Fitting a minibinder to a Bacillus VOC family protein

How can a small helical protein cover a surface that mixes oily side chains with charged groups and exposed backbone? Burying nonpolar surface is generally favorable, but a polar group that loses its water needs a new partner. The target, a VOC family protein from Bacillus, poses this problem across a set of strands and their neighboring loops.

Target sequence: MNILAVVPRLYVSDLQTHLEFYKILLEQETPHEFQMNGTHVIRFTNLLLIEELNETIKNHVAATIVIDDLNEVRKLILNYNGVMITEPIQVPTGIKMIVRHPDGNIIEYIEPTLK

Starting minibinder, 89 residues: GLSKEEQFKIEAKKFVNAIFDHLKENGEYDEESEEIKKSLLDLIDSAENMSEEEFLSKFSERASGISSPDISPYAMEINVKYAFRKYLG

Predicted complex (target, then binder):
């Protein structure tokens, strides 16, 4: 299996307060602002910045990992006593699953349709 | 047979259509969706005249208004990147 992309998710209590810092840090002037299930989000090329007013960050997805063989990842996670939060499901971009790694981190995995 | 350019257009447009069909099925399709869809399809028709970097930059910019919990913009980019590499690269 090959990892095609890793995109961290960072959670902040107020997007506009921190926006300029991330633009400077990442050298990106025009990130895209949108909503994901009513949650305000700013997408950079290599980072997803998410507004969260709740301080319970341990229940958040920490990253999206795009990979070419989802079934191999599923087997690895289960073999190391990780947990499937969702089973693999078909979406337009491919097959996705959300898992809890053995260390407690929650990760979204996606196998692309076109690869 | 079909040229590589024609095969790219077929496969990439099928992918874009699947995205917007999904938005419709899930009540996530709005007034901007049709304009975004058309803009992406037009880009695909012109892609053979672009570098990979130019194509991906424009695709990401035009696709930026797509919002769905089932559609990662990063996965969307990877899909079109590998389609571009397969046929136009």
């Amino acid at each position: 299996m090959n990892i095609l992309a890793v995109v961290p998710r960072l959670y902040v209590s107020d997007l506009q307060t921190h926006l300029e810092f991330y633009k400077i840090l990442l050298e990106q002037e025009t990130p895209h602002e949108f909503q994901m299930n009513g949650t305000h989000v700013i997408r950079f090329t290599n980072l997803l910045l998410i507004e969260e007013l709740n301080e319970t960050i341990k229940n958040h997805v920490a990253a999206t990992i795009v990979i070419d063989d989802l079934n191999e990842v599923r087997k690895l996670i289960l073999n190391y006593n990780g947990v499937m939060i969702t089973e693999p499901i078909q979406v337009p971009t491919g097959i996705k699953m959300i898992v809890r790694h053995p260390d407690g981190n929650i990760i979204e995995y996606i196998e692309p349709t076109l690869k | 047979g079909l040229s590589k350019e024609e095969q790219f257009k077929i496969e990439a447009k099928k992918f874009v259509n699947a995205i917007f069909d999904h938005l419709k099925e899930n009540g996530e399709y709005d007034e901007e969706s049709e304009e975004i869809k058309k803009s992406l399809l037009d880009l695909i028709d012109s892609a053979e005249n672009m570098s990979e970097e130019e194509f991906l930059s424009k695709f990401s910019e035009r696709a930026s208004g797509i919002s769905s919990p089932d559609i990662s913009p990063y996965a969307m980019e990877i899909n079109v990147k590998y389609a571009f590499r397969k046929y136009l690269g």

Every structure here is predicted, and every binding outcome is computed from those models rather than measured. Each candidate is made from the working design, the best so far, and compared with it.

What happens when A12L in helix 1 is combined with S72N in the loop before helix 4? Binder A12 has no steady target contact, while S72 only grazes target T64, T93 and I110.

Result: Computed binding goes up, and both mutations enter the working design. N72 hydrogen-bonds to target T64 and E108 and rests against T64 and I110, whereas L12 just brushes target L114. The new hydrogen bonds are a plausible explanation, although neither mutation is tested alone.

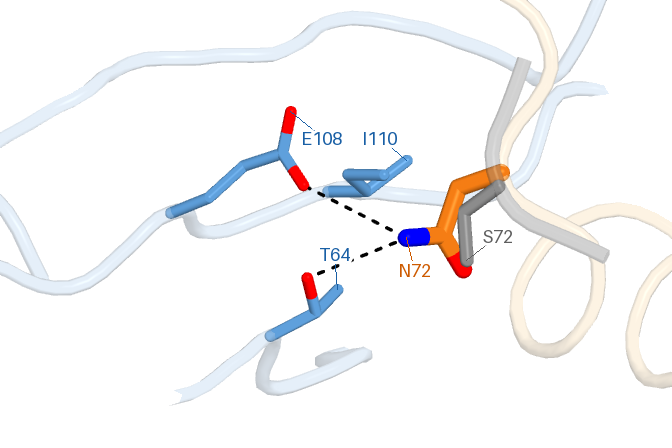
S72N beside target T64, E108 and I110, with the old side chain in gray, the new one in orange and target residues in blue. The close-ups each come from a single predicted structure, whose polar contacts are dashed; some don't hold up in repeat predictions, and the text doesn't count them.

How does the binder respond to N72L together with A75S in helix 4? N72 holds the hydrogen bonds just described, and A75 sits against target T93 and I110.

Result: Predicted binding is reduced, so neither mutation is kept. L72 makes only glancing contact with target R9, F34, M36 and E108, and S75 retains target T93 but loses I110. Leucine's side chain cannot hydrogen-bond and serine brings a hydroxyl to a partly nonpolar spot, so either could be responsible.

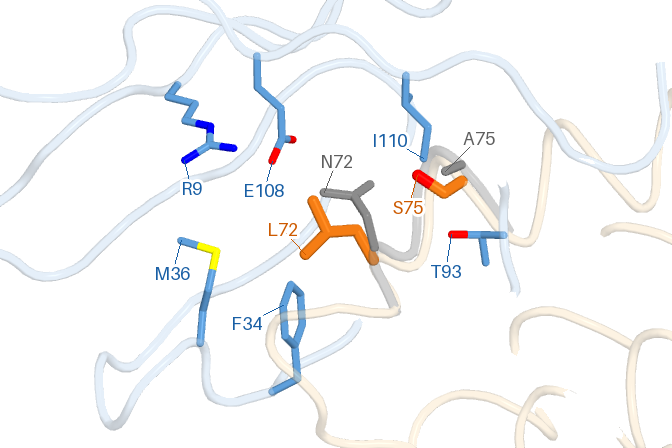
N72L and A75S near target R9, F34, M36, T93, E108 and I110, with the old binder laid onto the new pose.

What does E5L do? The binder's glutamate lies in helix 1 and has no lasting contact with the target.

Result: Predicted binding is essentially unchanged, and the working design keeps E5. Leucine finds no target partner either, which probably explains why removing the charge matters so little.

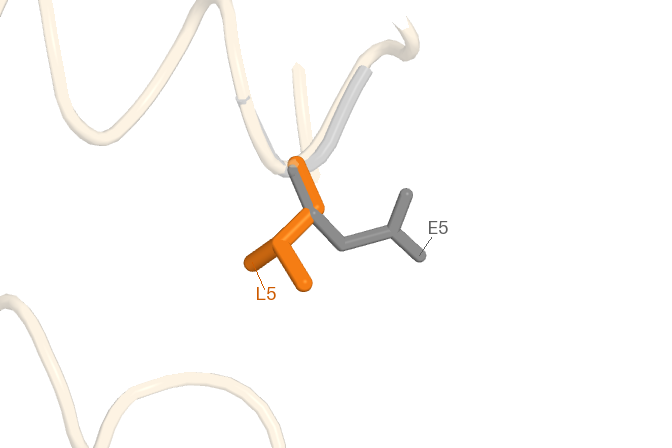
E5L, with the old binder laid onto the new pose and no target residue close enough to draw.

And what of S57N in helix 3? This binder serine also lacks a steady partner on the target.

Result: Computed binding stays about level, and S57 remains. Asparagine likewise makes no steady contact, so the mutation appears to exchange one polar group for another outside the interface.

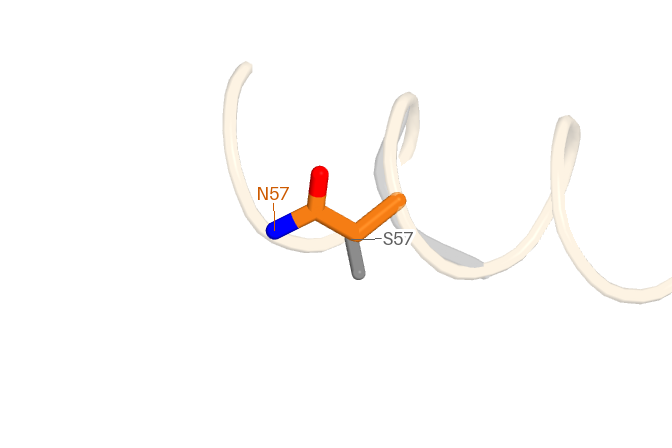
S57N, with the old binder overlaid on the new pose and no target residue near enough to show.

What follows when Y82L replaces an aromatic ring in helix 4 with a smaller, branched side chain? In the working design, Y82 lies against target L114 and K115.

Result: The mutation is expected to enhance affinity and is carried forward. L82 keeps both contacts and adds target P112, while binder F15 now reaches target T113. Leucine may fit more closely against the target's terminal loop.

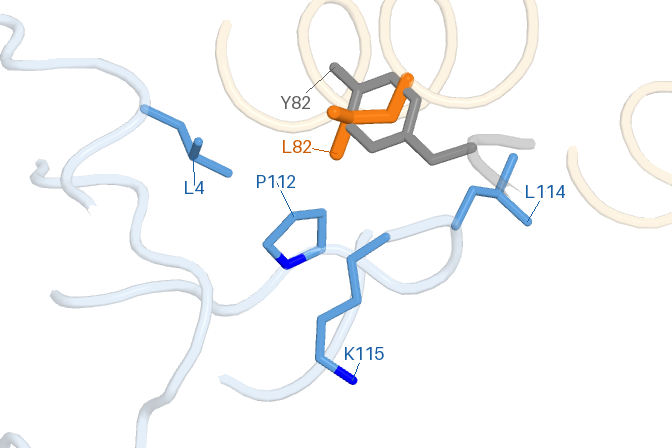
Y82L among target L4, P112, L114 and K115.

How does F15S in helix 1 fare? The binder's phenylalanine spreads its ring over target T93, T113 and L114.

Result: Computed binding goes down sharply, and F15 stays. Serine has no steady target contact, and binder N79 stops packing against target L114, although binder I19 picks up target P92. A small polar side chain probably leaves a gap where the ring bridges two target loops.

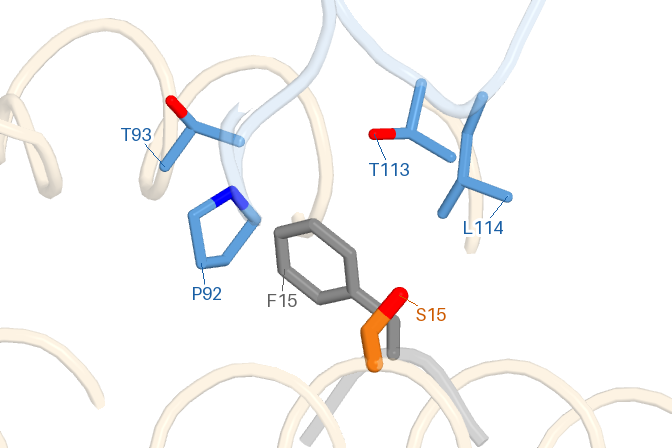
F15S with target P92, T93, T113 and L114.

What is the effect of N79M in helix 4? Binder N79 hydrogen-bonds to the backbone of target T93, T113 and L114 and leans on P112 and L114.

Result: The predicted effect is strongly negative, so N79 is retained. Methionine touches target P112, T113 and L114 but makes none of those hydrogen bonds. Binder F15 also loses target T113 and L114, and binder I78 loses target P112. The asparagine amide, which can both donate and accept hydrogen bonds, seems to hold the target's loops where neighboring side chains can meet them.

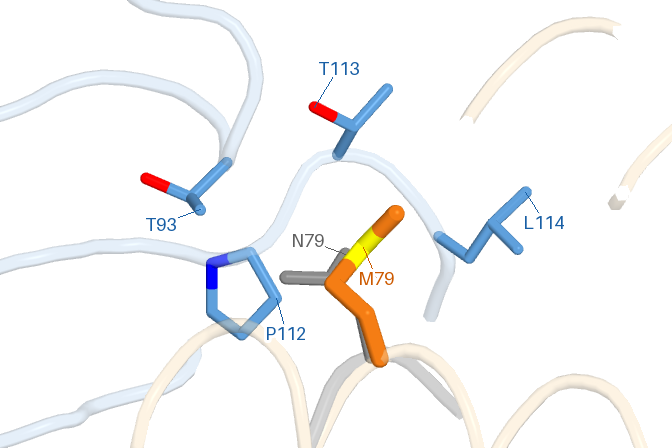
N79M with target T93, P112, T113 and L114.

What happens with A75M? The binder's alanine presents a single methyl group from helix 4 to target T93 and I110.

Result: This candidate is expected to reduce affinity and is set aside. M75 touches the same residues, but binder S64 and P69 lose their packing against target H32 and N37, and binder S67 loses its hydrogen bond to target Q35. The extra bulk may shift the binder enough to loosen another part of the interface.

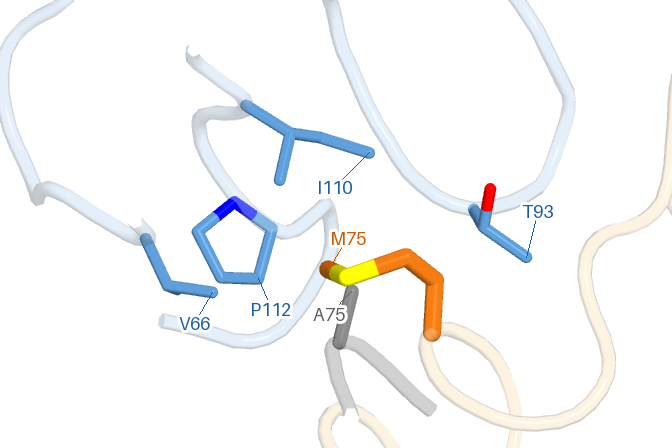
A75M among target V66, T93, I110 and P112.

How does Y74P, near the start of helix 4, affect the complex? Binder Y74 contacts target V7, R43, T45 and L48 and hydrogen-bonds to the backbone of target F44 and L47.

Result: Predicted binding is reduced, and the tyrosine stays. Proline still meets target V7, R43 and L48, but the hydrogen bonds vanish, and binder S64, P73 and I78 each lose some packing. Tyrosine's reach and hydroxyl probably both count, and proline may also alter the local backbone.

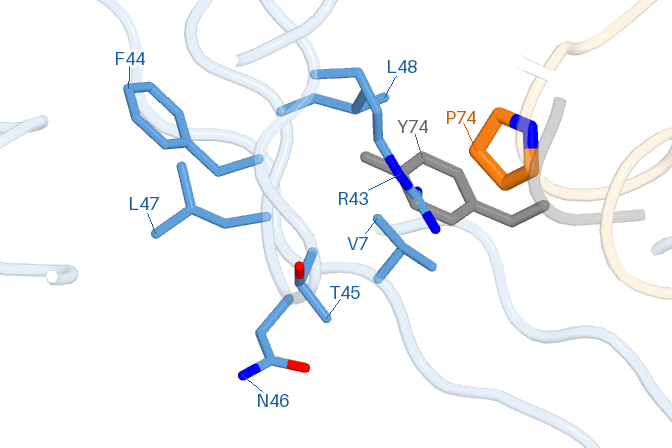
Y74P with target V7 and the stretch from R43 to L48.

What does I78R do in helix 4? Binder I78 nestles among target L4, A5, V66 and P112.

Result: Computed binding goes far down, and the mutation is dropped. The model cannot place this binder with confidence, so its contacts cannot be described. A likely cause is the cost of putting a long, charged side chain into a nonpolar patch.

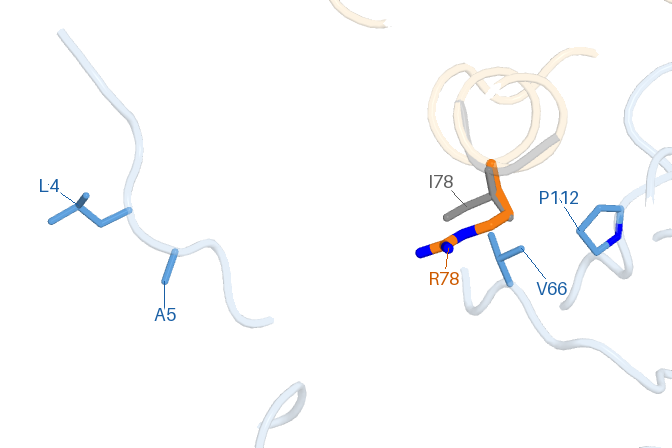
I78R with target L4, A5, V66 and P112.

What if I78A and L82K are made together in helix 4? Binder I78 covers that same patch, and L82 contacts target P112, L114 and K115.

Result: The pair is expected to reduce affinity greatly and is not kept. A78 reaches only target P112. K82 preserves the leucine's contacts and adds a salt bridge to target D68, while binder F15, S64 and S67 each lose an interaction. Uncovering the nonpolar patch may outweigh the new charge pair, although the two mutations' effects cannot be separated.

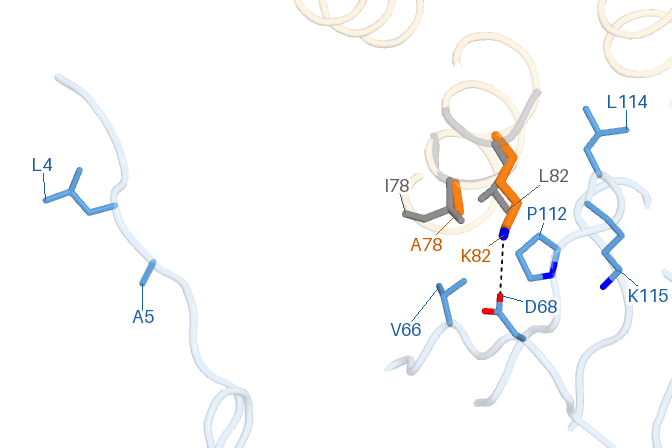
I78A and L82K with target L4, A5, V66, D68, P112, L114 and K115.

How does S67L, in the loop after helix 3, turn out? Binder S67 touches target F34 and hydrogen-bonds to the backbone of target Q35.

Result: Predicted binding is improved, and L67 joins the working design. Leucine stays against target F34, though the hydrogen bond is gone and binder P69 loses target N37. The contacts alone do not explain the gain, but leucine may bury more of the aromatic ring.

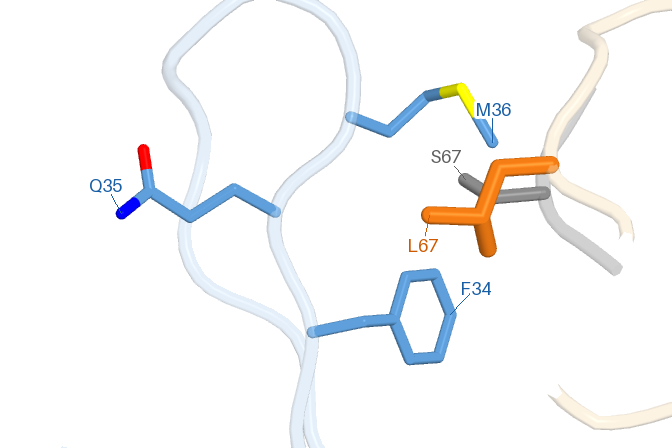
S67L beside target F34, Q35 and M36.

What comes of pairing F15I in helix 1 with A75L in helix 4? Binder F15 covers target T93, T113 and L114, and A75 meets target T93 and I110.

Result: The predicted effect is large and negative, leaving the working design as it is. No reliable bound arrangement emerges. Both original residues touch target T93, so losing the ring and enlarging the alanine may spoil a shared fit, with each mutation's part unknown.

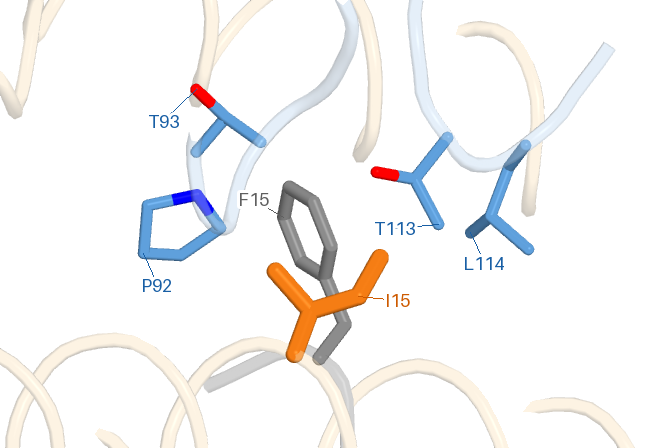
F15I with target P92, T93, T113 and L114.

What does P73F do at the start of helix 4? The binder's proline rests against target R43.

Result: Computed binding goes up, and F73 is adopted. Its partner is still target R43, while binder I78 loses target P112, so the contacts offer no clear reason. One possibility is that the broad aromatic face suits arginine's flat, positively charged end.

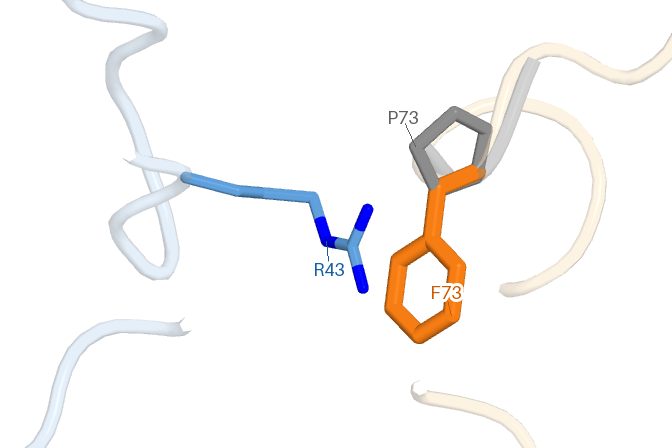
P73F next to target R43.

How do the loop mutation D70F and the helix 4 mutation F73D act together? In the working design, D70 touches target V91 and F73 touches target R43.

Result: Predicted binding is greatly reduced, and both are discarded. D73 keeps contact with target R43 and forms a salt bridge to it, but F70 only skims target V91 and P92. The backbone of binder S64 also loses its hydrogen bonds to target H32 and R43. Either mutation could be at fault, and the salt bridge may not repay the cost of stripping water from its charges.

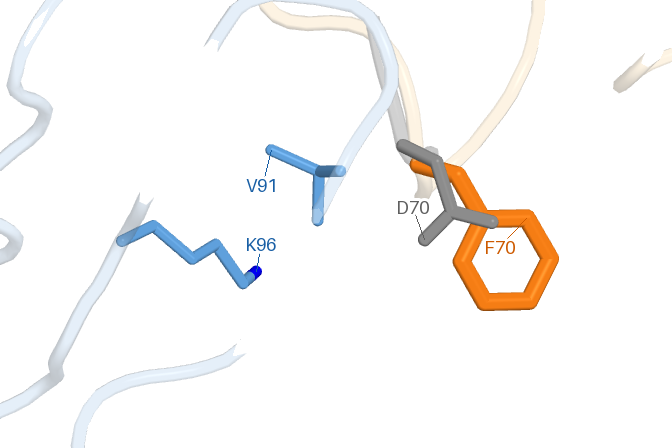
D70F near target V91 and K96.

What happens when N72Q lengthens the loop's amide side chain by one carbon? Binder N72 hydrogen-bonds to target T64 and E108 and lies against I110.

Result: Computed binding goes down, so N72 stays. Glutamine keeps target I110 but hydrogen-bonds to target T93 instead, and binder A75 loses its contact with that threonine. Since the leucine tried here also lacks the bonds to target T64 and E108, the position seems to favor a polar group with asparagine's reach.

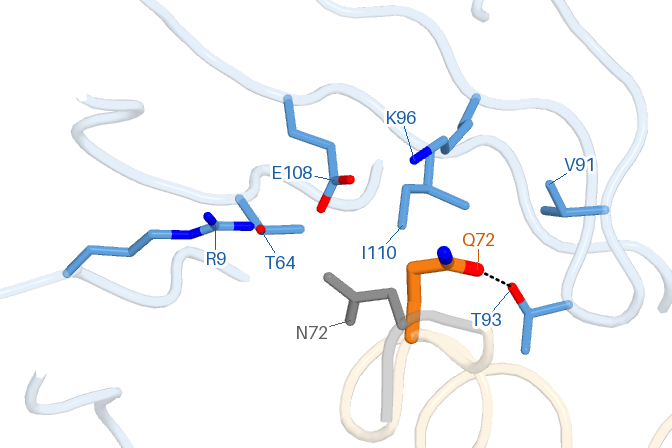
N72Q among target R9, T64, V91, T93, K96, E108 and I110.

The best design overall carries A12L, S67L, S72N, P73F and Y82L. Its predicted binding is greatly improved over the start, and its interface is modelled with confidence.

Final sequence: GLSKEEQFKIELKKFVNAIFDHLKENGEYDEESEEIKKSLLDLIDSAENMSEEEFLSKFSERASGILSPDINFYAMEINVKLAFRKYLG

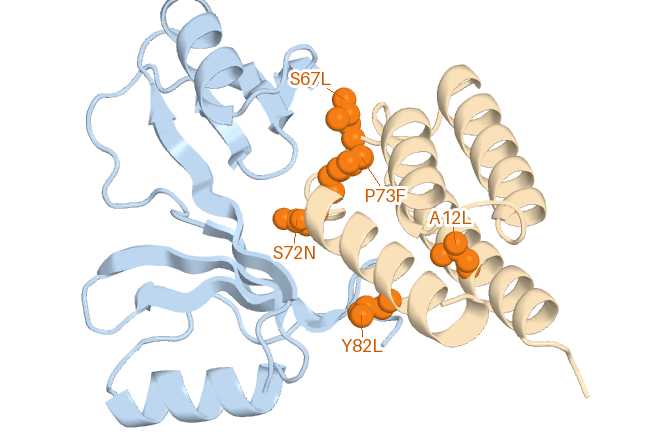
The whole final complex, with the target in pale blue, the binder in pale orange and side chains that differ from the start as orange spheres.

What, then, does this target want from a binder? The predictions favor an interface centered on helix 4, with nonpolar side chains sized to their sites. Binder I78 covers target L4, A5 and V66, the small A75 fits against target T93 and I110, and L82 meets target P112 and L114. From helix 1, the ring of F15 spans target T93, T113 and L114. Leucine at binder position 67 is favored against target F34, as is phenylalanine at 73 against target R43.

The predictions also favor precisely placed polar groups: binder N79 and Y74 for the target's backbone, and binder N72 for target T64 and E108. The mutations at binder positions 5 and 57, away from the interface, make little computed difference. The models argue against a charge at binder position 78, extra bulk at 75, a small polar residue at 15, a longer amide at 72 and removing the hydrogen-bonding groups at 74 or 79. Both candidates that gain a salt bridge while giving up other contacts have much weaker predicted binding, so a new charge pair is best judged alongside everything that changes with it.